The surface this binder covers is a mostly helical patch with short loops at its edge. Greasy side chains form part of it, and around them lie polar groups and charges of both signs. A binder here must fill the greasy part while matching the polar and charged parts. The target is a DUF2785 domain-containing protein from Bacillales, and the binder is a nanobody, a single antibody domain that makes contact largely through three loops, CDR1, CDR2 and CDR3.

Target sequence: MNDTRTKLMLDLQRIEKDEYQLREGEQHQNFLPLLLQHIGDPQPELRDNLIYPMFYMWIKEENRFSGEELRSLLTVLTDENHLFYNIGSEDDPSVITRTFSALPIALIVQRHRQNPFFNQEEIEQLMHAMLRYYKEEKDLRGYLSIGGWAHSASHGADVFVELVQCEESSVAMLREVLLAISGMLHNGRHIFSDEDDERLVKDRGYDD

Starting binder sequence: EVQLVESGGGLVQAGGSLRLSCVASGITLSRNTLAWYRQPPGNERDWVATIGSRRTNYADSVKGRFTVSRDNAKNTLYLQMNSLEPEDTATYYCWDWANAIWGQGTLVTVSS

Folding the sequences together gives this model.
């Protein structure tokens, strides 16, 4: 509904202006479903400038989510309405929802690295989900005529950079990540922007 | 009209079992990430379990004792609760992340 989207934009603009402080009676959980519903919004003002910074501030800077909440949020972000939304599709805007779902996933892994709350099985499950995402994603456009920057390769690489630094990652998983990134660099060499290439090169820095 | 309706709560002795159900109407639960929460008396709502298409996650306090599952043909989410302890006493709510709706809750009381 346009009214719900407009109200979200106004609320997030207010929160940003208040240095990400919430009013009495507000909790981050009240906004979370709407952040997720609009995570792939076609307008960068909402998606890039308001929604992603809310995830960044609340997950990383203000630590508003418990480890248990982050495990639940990861399950939502990796579902068929987010990271895997219409996966395999090309020439439509569904890629935006997929790639922008990867961004808070990387934040969650960063948070885990700071103060662990995942066990090894959970990290391996996420690693396999991200490898599947790279394998099934067919839309490698960096910029869309509608919706702006997509960056599917770069946003996936951000998650892999965090995962390979986790103590829970095995040597076998690290090899799979390197192969996936190398394949992405080869396939996307003529399509990706300089920004995308820089992110993939960062992952290669962990090769030894 | 869209709603989630929980059932199966009641009074049970410590060590016992209960199975909660959450039936959806007006929406389809398949492919949605769903969750169970609980609100102990006088406390805030706590996360219990989340079920997605390929993974399930549990709060540490219930892992090994509770099992979340779904039956898409019946449009129903389940919570099997075993080895119940008095601290499991709470009103249990189901939640649909895709539609951002809560059920009305079902009370579980575990006596010592």

Residues are numbered sequentially along each chain. Structures and effects alike are computed, not measured: each reported effect rests on how a structure prediction model rates the interface.

In the starting model, the binder's CDR3 residues Trp95 and Trp97 cover the target's Pro33, and Trp97 also reaches Leu32, Leu36 and Val76. CDR1 and CDR2 lie over the helix containing the target's Arg71, Ser72 and Thr75. Each variant below alters the best design so far, called the parent. A variant predicted to bind better becomes the new parent; otherwise the parent stays.

### N32Y in CDR1

The change N32Y replaces a small polar side chain with a large aromatic one. In the parent, binder Asn32 makes only marginal contact with the target's Asn81.

In the event of N32Y, affinity for the target will probably decrease sharply, so the parent stays. The model finds no reliable placement for Tyr32, so its contacts cannot be read. The added bulk may not fit beside this loop.

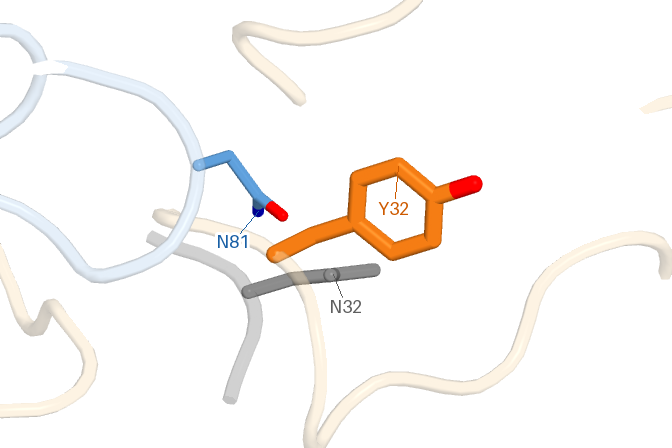
Close-up of N32Y beside the target's Asn81, with the old side chain gray, the new one orange and the target blue. Throughout, dashed lines are the polar contacts of just the one model drawn; the description keeps to bonds found in a majority of the models.

### I51F, R55N and N57D in CDR2

This variant makes three changes: I51F, R55N and N57D. In the parent, Ile51 grazes the target's Thr75, Arg55 packs against it, and Asn57 hydrogen-bonds to it.

The combination yields a binder that, compared to the parent, is predicted to grip the target just as firmly. The parent is kept. Phe51 finds no lasting contact, and Asn55 hydrogen-bonds to Thr75. Asp57 forms a salt bridge with the target's Arg71 but sits near Glu122, another negative charge. Arg54 also loses its packing on Arg132. Attraction and repulsion around Asp57 may partly cancel.

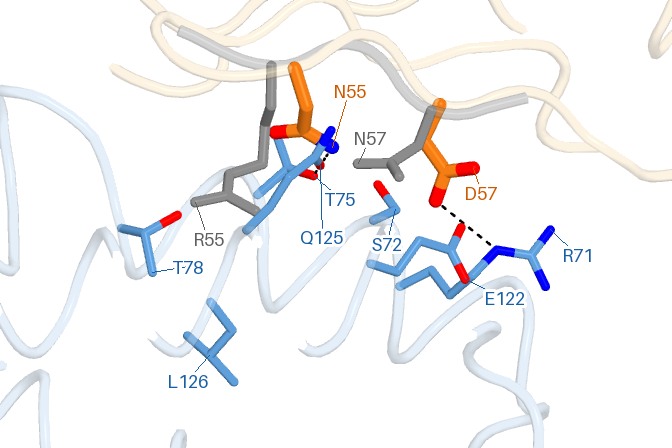
Close-up of R55N and N57D, with the target's Arg71, Thr75 and Glu122 among the residues drawn.

### A59H in CDR2

The change A59H puts a larger, polar ring where the parent has a tiny side chain. Ala59 only brushes the target's Glu68 and Arg71.

As a result of A59H, predicted affinity decreases, and the parent remains in place. Yet His59 packs against Glu68 and hydrogen-bonds to it, so the contacts alone do not explain the loss. The extra bulk may cost more than these contacts return.

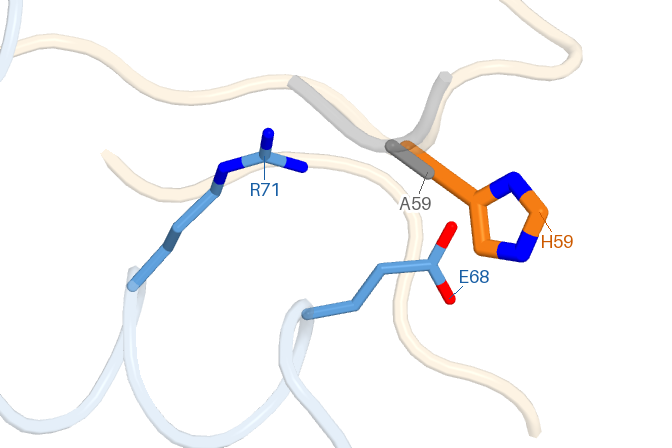
Close-up of A59H, with the target's Glu68 and Arg71.

### A59Y in CDR2

The change A59Y tries a still larger aromatic side chain at the same position, where the parent's Ala59 makes the same light contact with Glu68 and Arg71.

Annotation for A59Y: predicted to be strongly affinity-reducing. The parent does not change. Tyr59 packs on Glu68, but Arg54 loses its packing on Arg132, Arg55 its packing on Thr75, and Tyr58 its backbone hydrogen bond to Arg71. A bulky residue here may push the neighboring loop out of place.

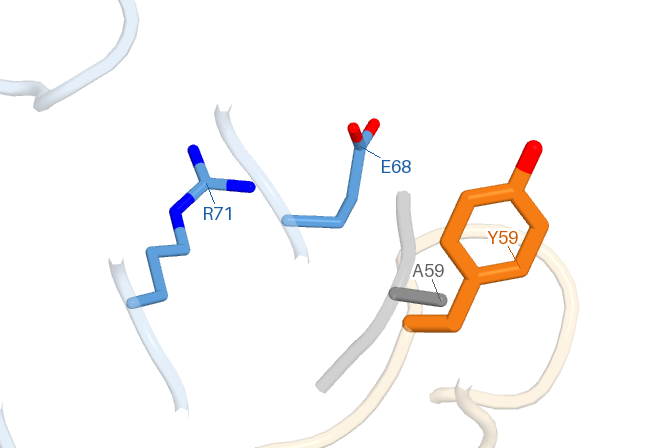
Close-up of A59Y, with the target's Glu68 and Arg71.

### T50G in CDR2

The change T50G removes a whole side chain. In the parent, Thr50 hydrogen-bonds to the target's Ser72 and packs against Ser72 and Thr75.

The T50G variant's engagement with the target likely fades, and by a large margin, so the parent is retained. Gly50 keeps no steady contact. With no side chain, it can supply neither the hydrogen bond nor the packing, which probably accounts for much of the loss.

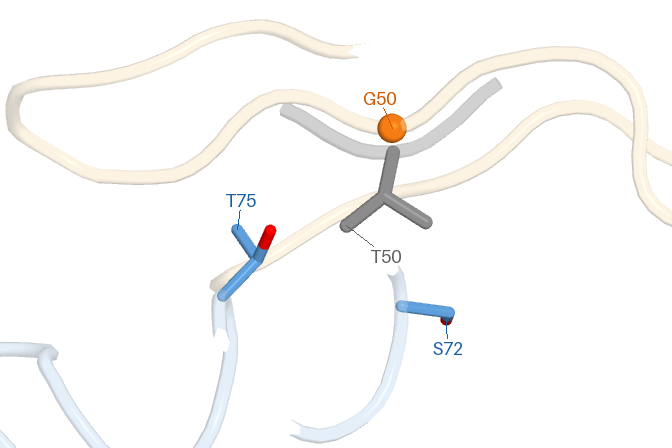
Close-up of T50G, with the target's Ser72 and Thr75.

### Y58H in CDR2

The change Y58H exchanges one aromatic ring for a smaller, more polar one. The parent's Tyr58 touches the target through its backbone, which hydrogen-bonds to Arg71.

The outcome of Y58H is a predicted gain in binding to the target, and this variant becomes the new parent. His58 keeps the same backbone hydrogen bond, and its side chain has no listed contact. The contacts therefore do not explain the gain.

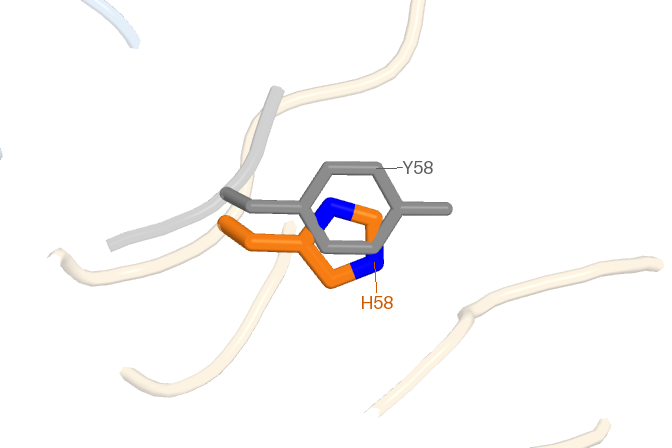
Close-up of Y58H, where no target residue lies close enough to be drawn.

### N32H in CDR1

The change N32H returns to the CDR1 position tried earlier, now with a medium-sized ring. In the current parent, Asn32 hydrogen-bonds to the target's Asn81.

In the event of N32H, affinity for the target will probably stay put, and the parent is unchanged. His32 has no steady contact, and Arg31 loses its packing on Glu80. Elsewhere, Asn57 gains a hydrogen bond to the backbone of Arg71, and Asp60 packs on Glu68. These gains may offset the losses.

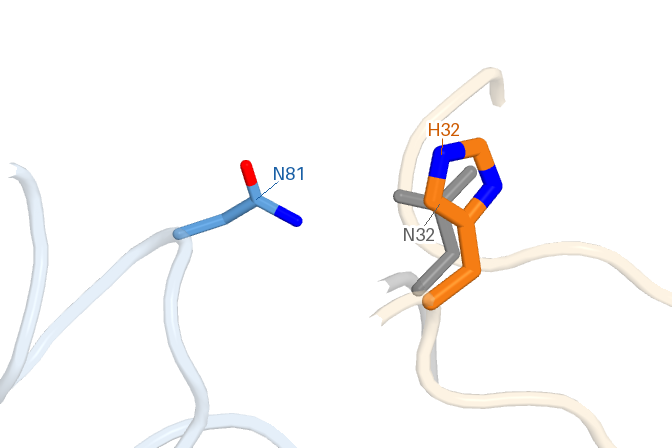
Close-up of N32H, with the target's Asn81.

### A100I in CDR3

The change A100I enlarges a small greasy side chain. The parent's Ala100 barely reaches the target's Pro33.

A100I yields a binder that, compared to the parent, is predicted to grip the target more firmly. It is carried forward as the new parent. Ile100 packs against both Pro33 and Gln37, although Arg31 loses its packing on Glu80. The larger hydrophobic side chain probably covers this part of the surface better.

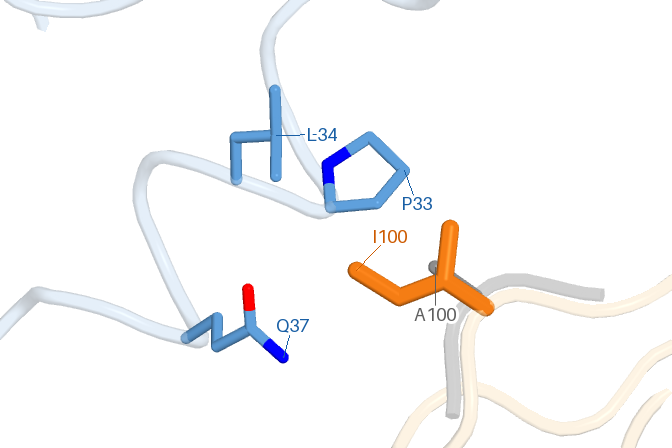
Close-up of A100I, with the target's Pro33, Leu34 and Gln37.

### R54V in CDR2

The change R54V swaps a long, positively charged side chain for a short greasy one. The parent's Arg54 packs on the target's Arg132, despite their like charges.

As a result of R54V, predicted affinity holds, and the parent stays. Val54 makes no steady contact, but Arg31 now packs on Glu80, while Arg55 packs on Leu74 and hydrogen-bonds to the backbone of Glu122. Losing the packing may be balanced by easing the repulsion and by these new contacts.

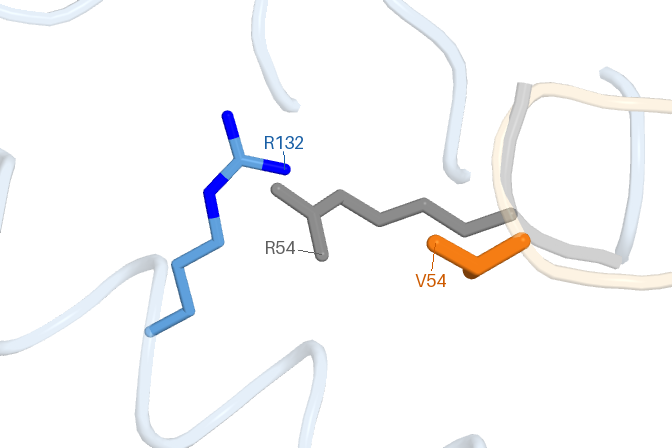
Close-up of R54V, with the target's Arg132.

### T33L in CDR1

The change T33L replaces a small side chain bearing a hydroxyl with a larger, purely greasy one. The parent's Thr33 packs on the target's Thr75 and Val76 and hydrogen-bonds to Asp79.

Annotation for T33L: predicted to be strongly affinity-reducing. The parent is kept. No dependable placement emerges for Leu33. Its side chain cannot hydrogen-bond to Asp79, a likely part of the cost.

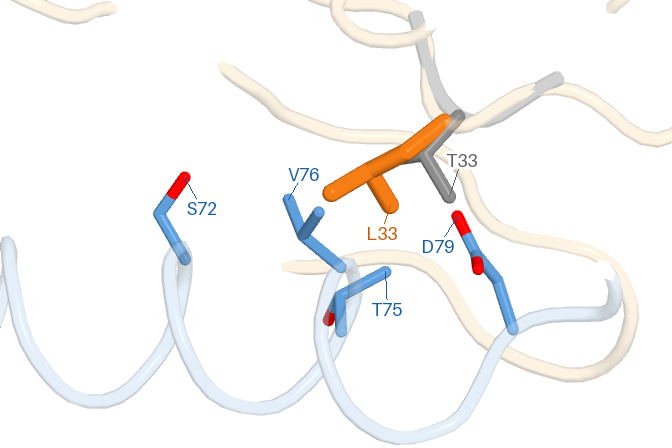
Close-up of T33L laid onto the parent's pose, with the target's Ser72, Thr75, Val76 and Asp79.

### H58D in CDR2

The change H58D puts a negative charge at position 58. The parent's His58 contacts the target's Arg71 through a backbone hydrogen bond.

The H58D variant's engagement with the target likely remains steady, and the parent does not change. Asp58 keeps that backbone hydrogen bond. Because the backbone makes the contact, the identity of the side chain may matter little here.

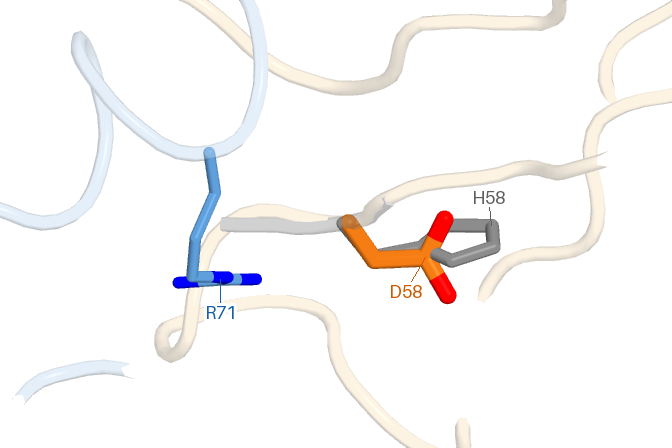
Close-up of H58D, with the target's Arg71.

### T33K, T50E and W97M across three loops

This variant combines T33K, T50E and W97M. In the parent, Thr33 hydrogen-bonds to the target's Asp79, Thr50 hydrogen-bonds to Ser72, and Trp97 packs over Leu32, Pro33, Leu36 and Val76.

The outcome of the combination is a large predicted loss of binding to the target, so the parent remains. None of the three new residues has a trustworthy placement. Changing two hydrogen-bonding positions and a broad aromatic contact together may be too much, but the loss cannot be divided among them.

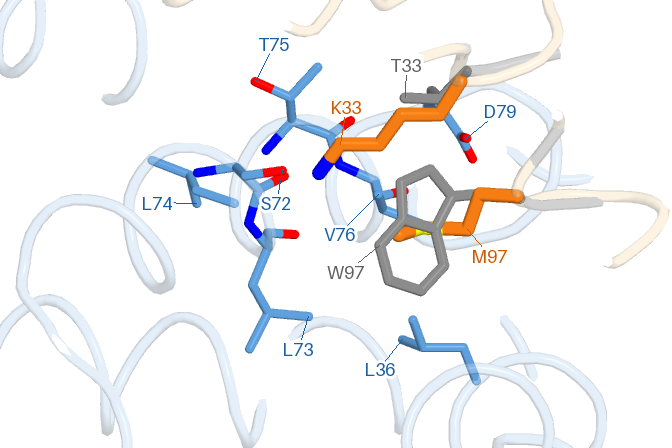
Close-up of W97M and T33K laid onto the parent's pose, with the target's Leu36, Thr75, Val76 and Asp79 among the residues drawn.

### T50A, N57S and A98V in CDR2 and CDR3

This variant makes the changes T50A, N57S and A98V. The parent's Thr50 hydrogen-bonds to the target's Ser72 and packs on Ser72 and Thr75. Asn57 packs on Arg71 and hydrogen-bonds to Thr75, while Ala98 only grazes Gln37 and Asn81.

In the event of these changes, affinity for the target will probably decrease, and the parent is retained. Ala50 still packs on Thr75 but loses Ser72. Ser57 preserves the old contacts, and Val98 adds little. Small gains appear elsewhere, but Asn32 loses its hydrogen bond to Asn81 and Ile100 its packing on Gln37. The missing hydroxyl at position 50 is a plausible contributor, though not an isolated one.

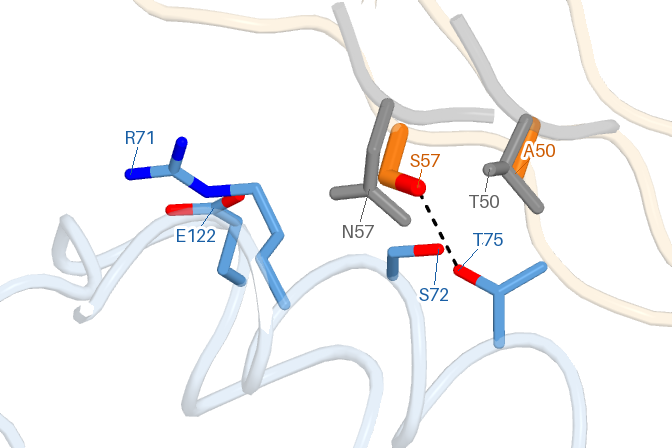
Close-up of N57S and T50A, with the target's Arg71, Ser72, Thr75 and Glu122.

### T33S, R55L and H58Y in CDR1 and CDR2

This variant combines T33S, R55L and H58Y. The parent's Thr33 packs on the target's Thr75 and Val76 and hydrogen-bonds to Asp79. Arg55 packs on Thr75, and the backbone of His58 hydrogen-bonds to Arg71.

The combination yields a binder that, compared to the parent, is predicted to grip the target more firmly, and it becomes the new parent. Ser33 keeps Val76 and Asp79, and Tyr58 keeps the backbone bond. Leu55 packs across Leu74, Thr75, Thr78 and Gln125. Trp47 also gains a hydrogen bond to Ser72, and Ser53 one to the backbone of Glu80. Leu55's broader greasy contact may help, but no variant isolates it.

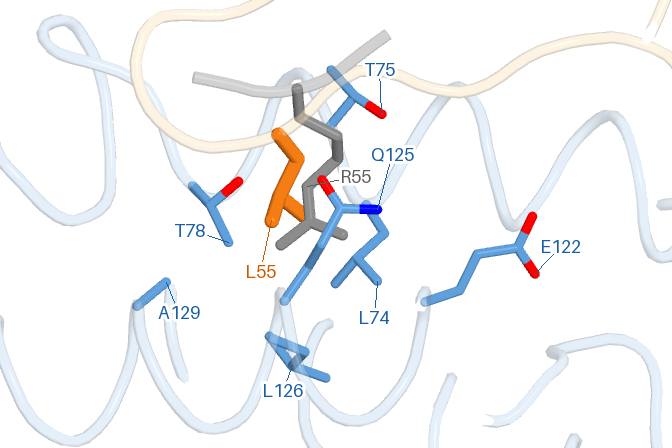
Close-up of R55L, with the target's Leu74, Thr75, Thr78 and Gln125 among the residues drawn.

### R54K in CDR2

The change R54K keeps the positive charge on a different side chain. In the current parent, Arg54 forms salt bridges with the target's Glu80 and Glu136 and packs on Phe84 and Arg132.

As a result of R54K, predicted affinity holds, and the parent stays. Lys54 retains the packing but not the salt bridges, and Arg31 loses its packing on Glu80. Those charge pairs may therefore add little overall.

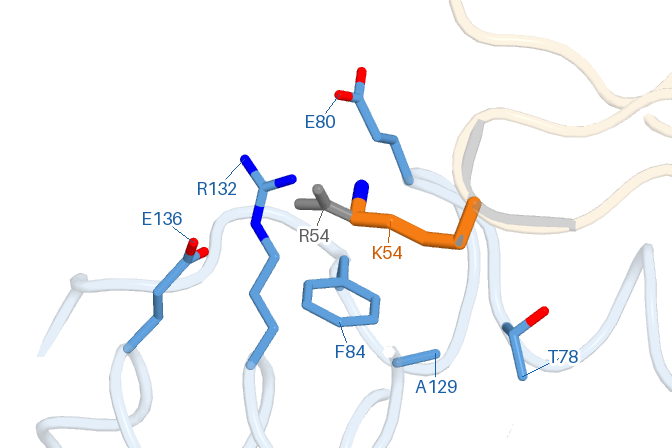
Close-up of R54K, with the target's Glu80, Phe84, Arg132 and Glu136 among the residues drawn.

### R54S, T56I and N57E in CDR2

This variant makes the changes R54S, T56I and N57E. The parent's Arg54 has the salt bridges and packing just described, Thr56 grazes the target's Thr75 and Gln125, and Asn57 hydrogen-bonds to Thr75 and the backbone of Arg71.

Annotation for the combination: predicted to be affinity-neutral. The parent is unchanged. Ser54 packs on Thr78 and hydrogen-bonds to its backbone, while Ile56 has no steady contact. Glu57 gains a salt bridge with Arg71 but lies near the like-charged Glu122. New contacts may compensate for those lost.

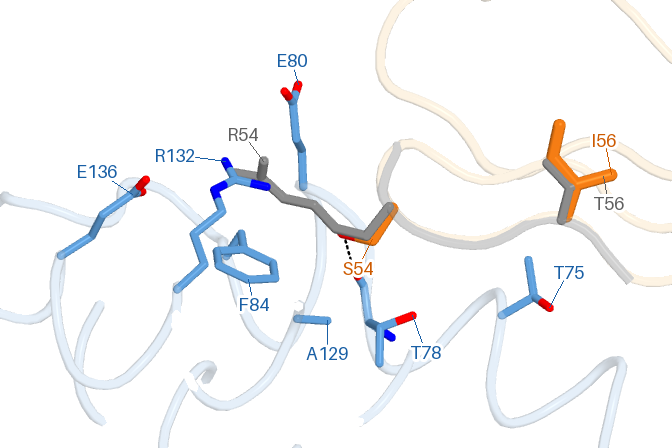
Close-up of R54S and T56I, with the target's Thr75, Thr78, Glu80 and Arg132 among the residues drawn.

### R31N in CDR1

The change R31N removes a positive charge. The parent's Arg31 packs on the target's Glu80 and forms a salt bridge with it.

The R31N variant's engagement with the target likely remains steady, so the parent is kept. Asn31 still packs on Glu80 without the salt bridge. That charge pair, too, may contribute little.

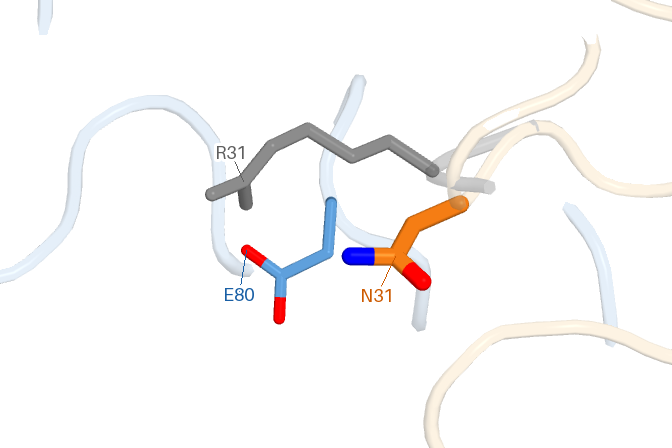
Close-up of R31N, with the target's Glu80.

### The best design and what this target wants

The best design overall is the variant that brought in T33S, R55L and H58Y on top of A100I. It differs from the start at three positions, Ser33, Leu55 and Ile100, since position 58 has returned to Tyr. Its predicted advantage over the start is large.

Final binder sequence: EVQLVESGGGLVQAGGSLRLSCVASGITLSRNSLAWYRQPPGNERDWVATIGSRLTNYADSVKGRFTVSRDNAKNTLYLQMNSLEPEDTATYYCWDWANIIWGQGTLVTVSS

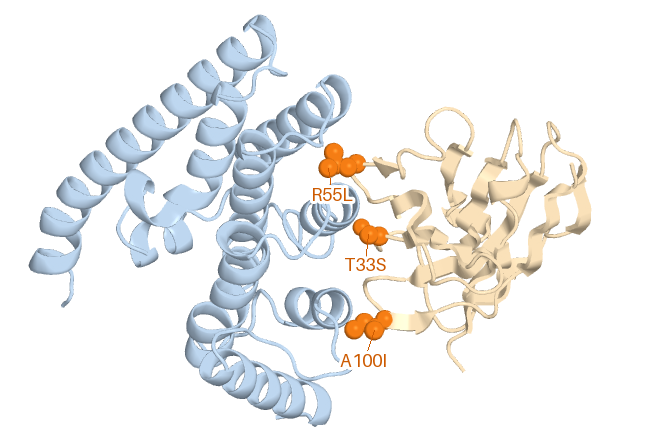
The whole final complex, with the target pale blue, the binder pale orange, and the side chains that differ from the start as orange spheres.

The predictions favor a greasy CDR3 over the target's Pro33. Ile100 is preferred to Ala there. Trp95 and Trp97 supply broad aromatic contact and are worth keeping, although Trp95 was never changed and Trp97 only alongside two other residues.

Position 33 appears to want a small side chain with a hydroxyl that can reach Asp79. Thr and Ser both do so, whereas Leu carries a large predicted cost. Position 50 favors Thr, which pairs with Ser72. Gly is strongly disfavored, and Ala appeared in a weaker combination.

Position 59 should stay small, since both larger rings are predicted to weaken binding. Tyr is also best avoided at position 32, though His is tolerated. At position 55, Leu suits the greasy strip around Leu74, but its benefit is not separated from that of its companions.

Positions 31 and 54 are forgiving: losing their salt bridges brings no clear predicted penalty. Position 58 holds Arg71 through its backbone, whichever side chain is present, and the gain from His there remains unexplained. At position 57, an acidic residue can pair with Arg71 but meets Glu122, and the combinations containing one show no net gain. Overall, the predictions favor filling the greasy surface and keeping the short hydrogen-bonding side chains over adding charge at the rim.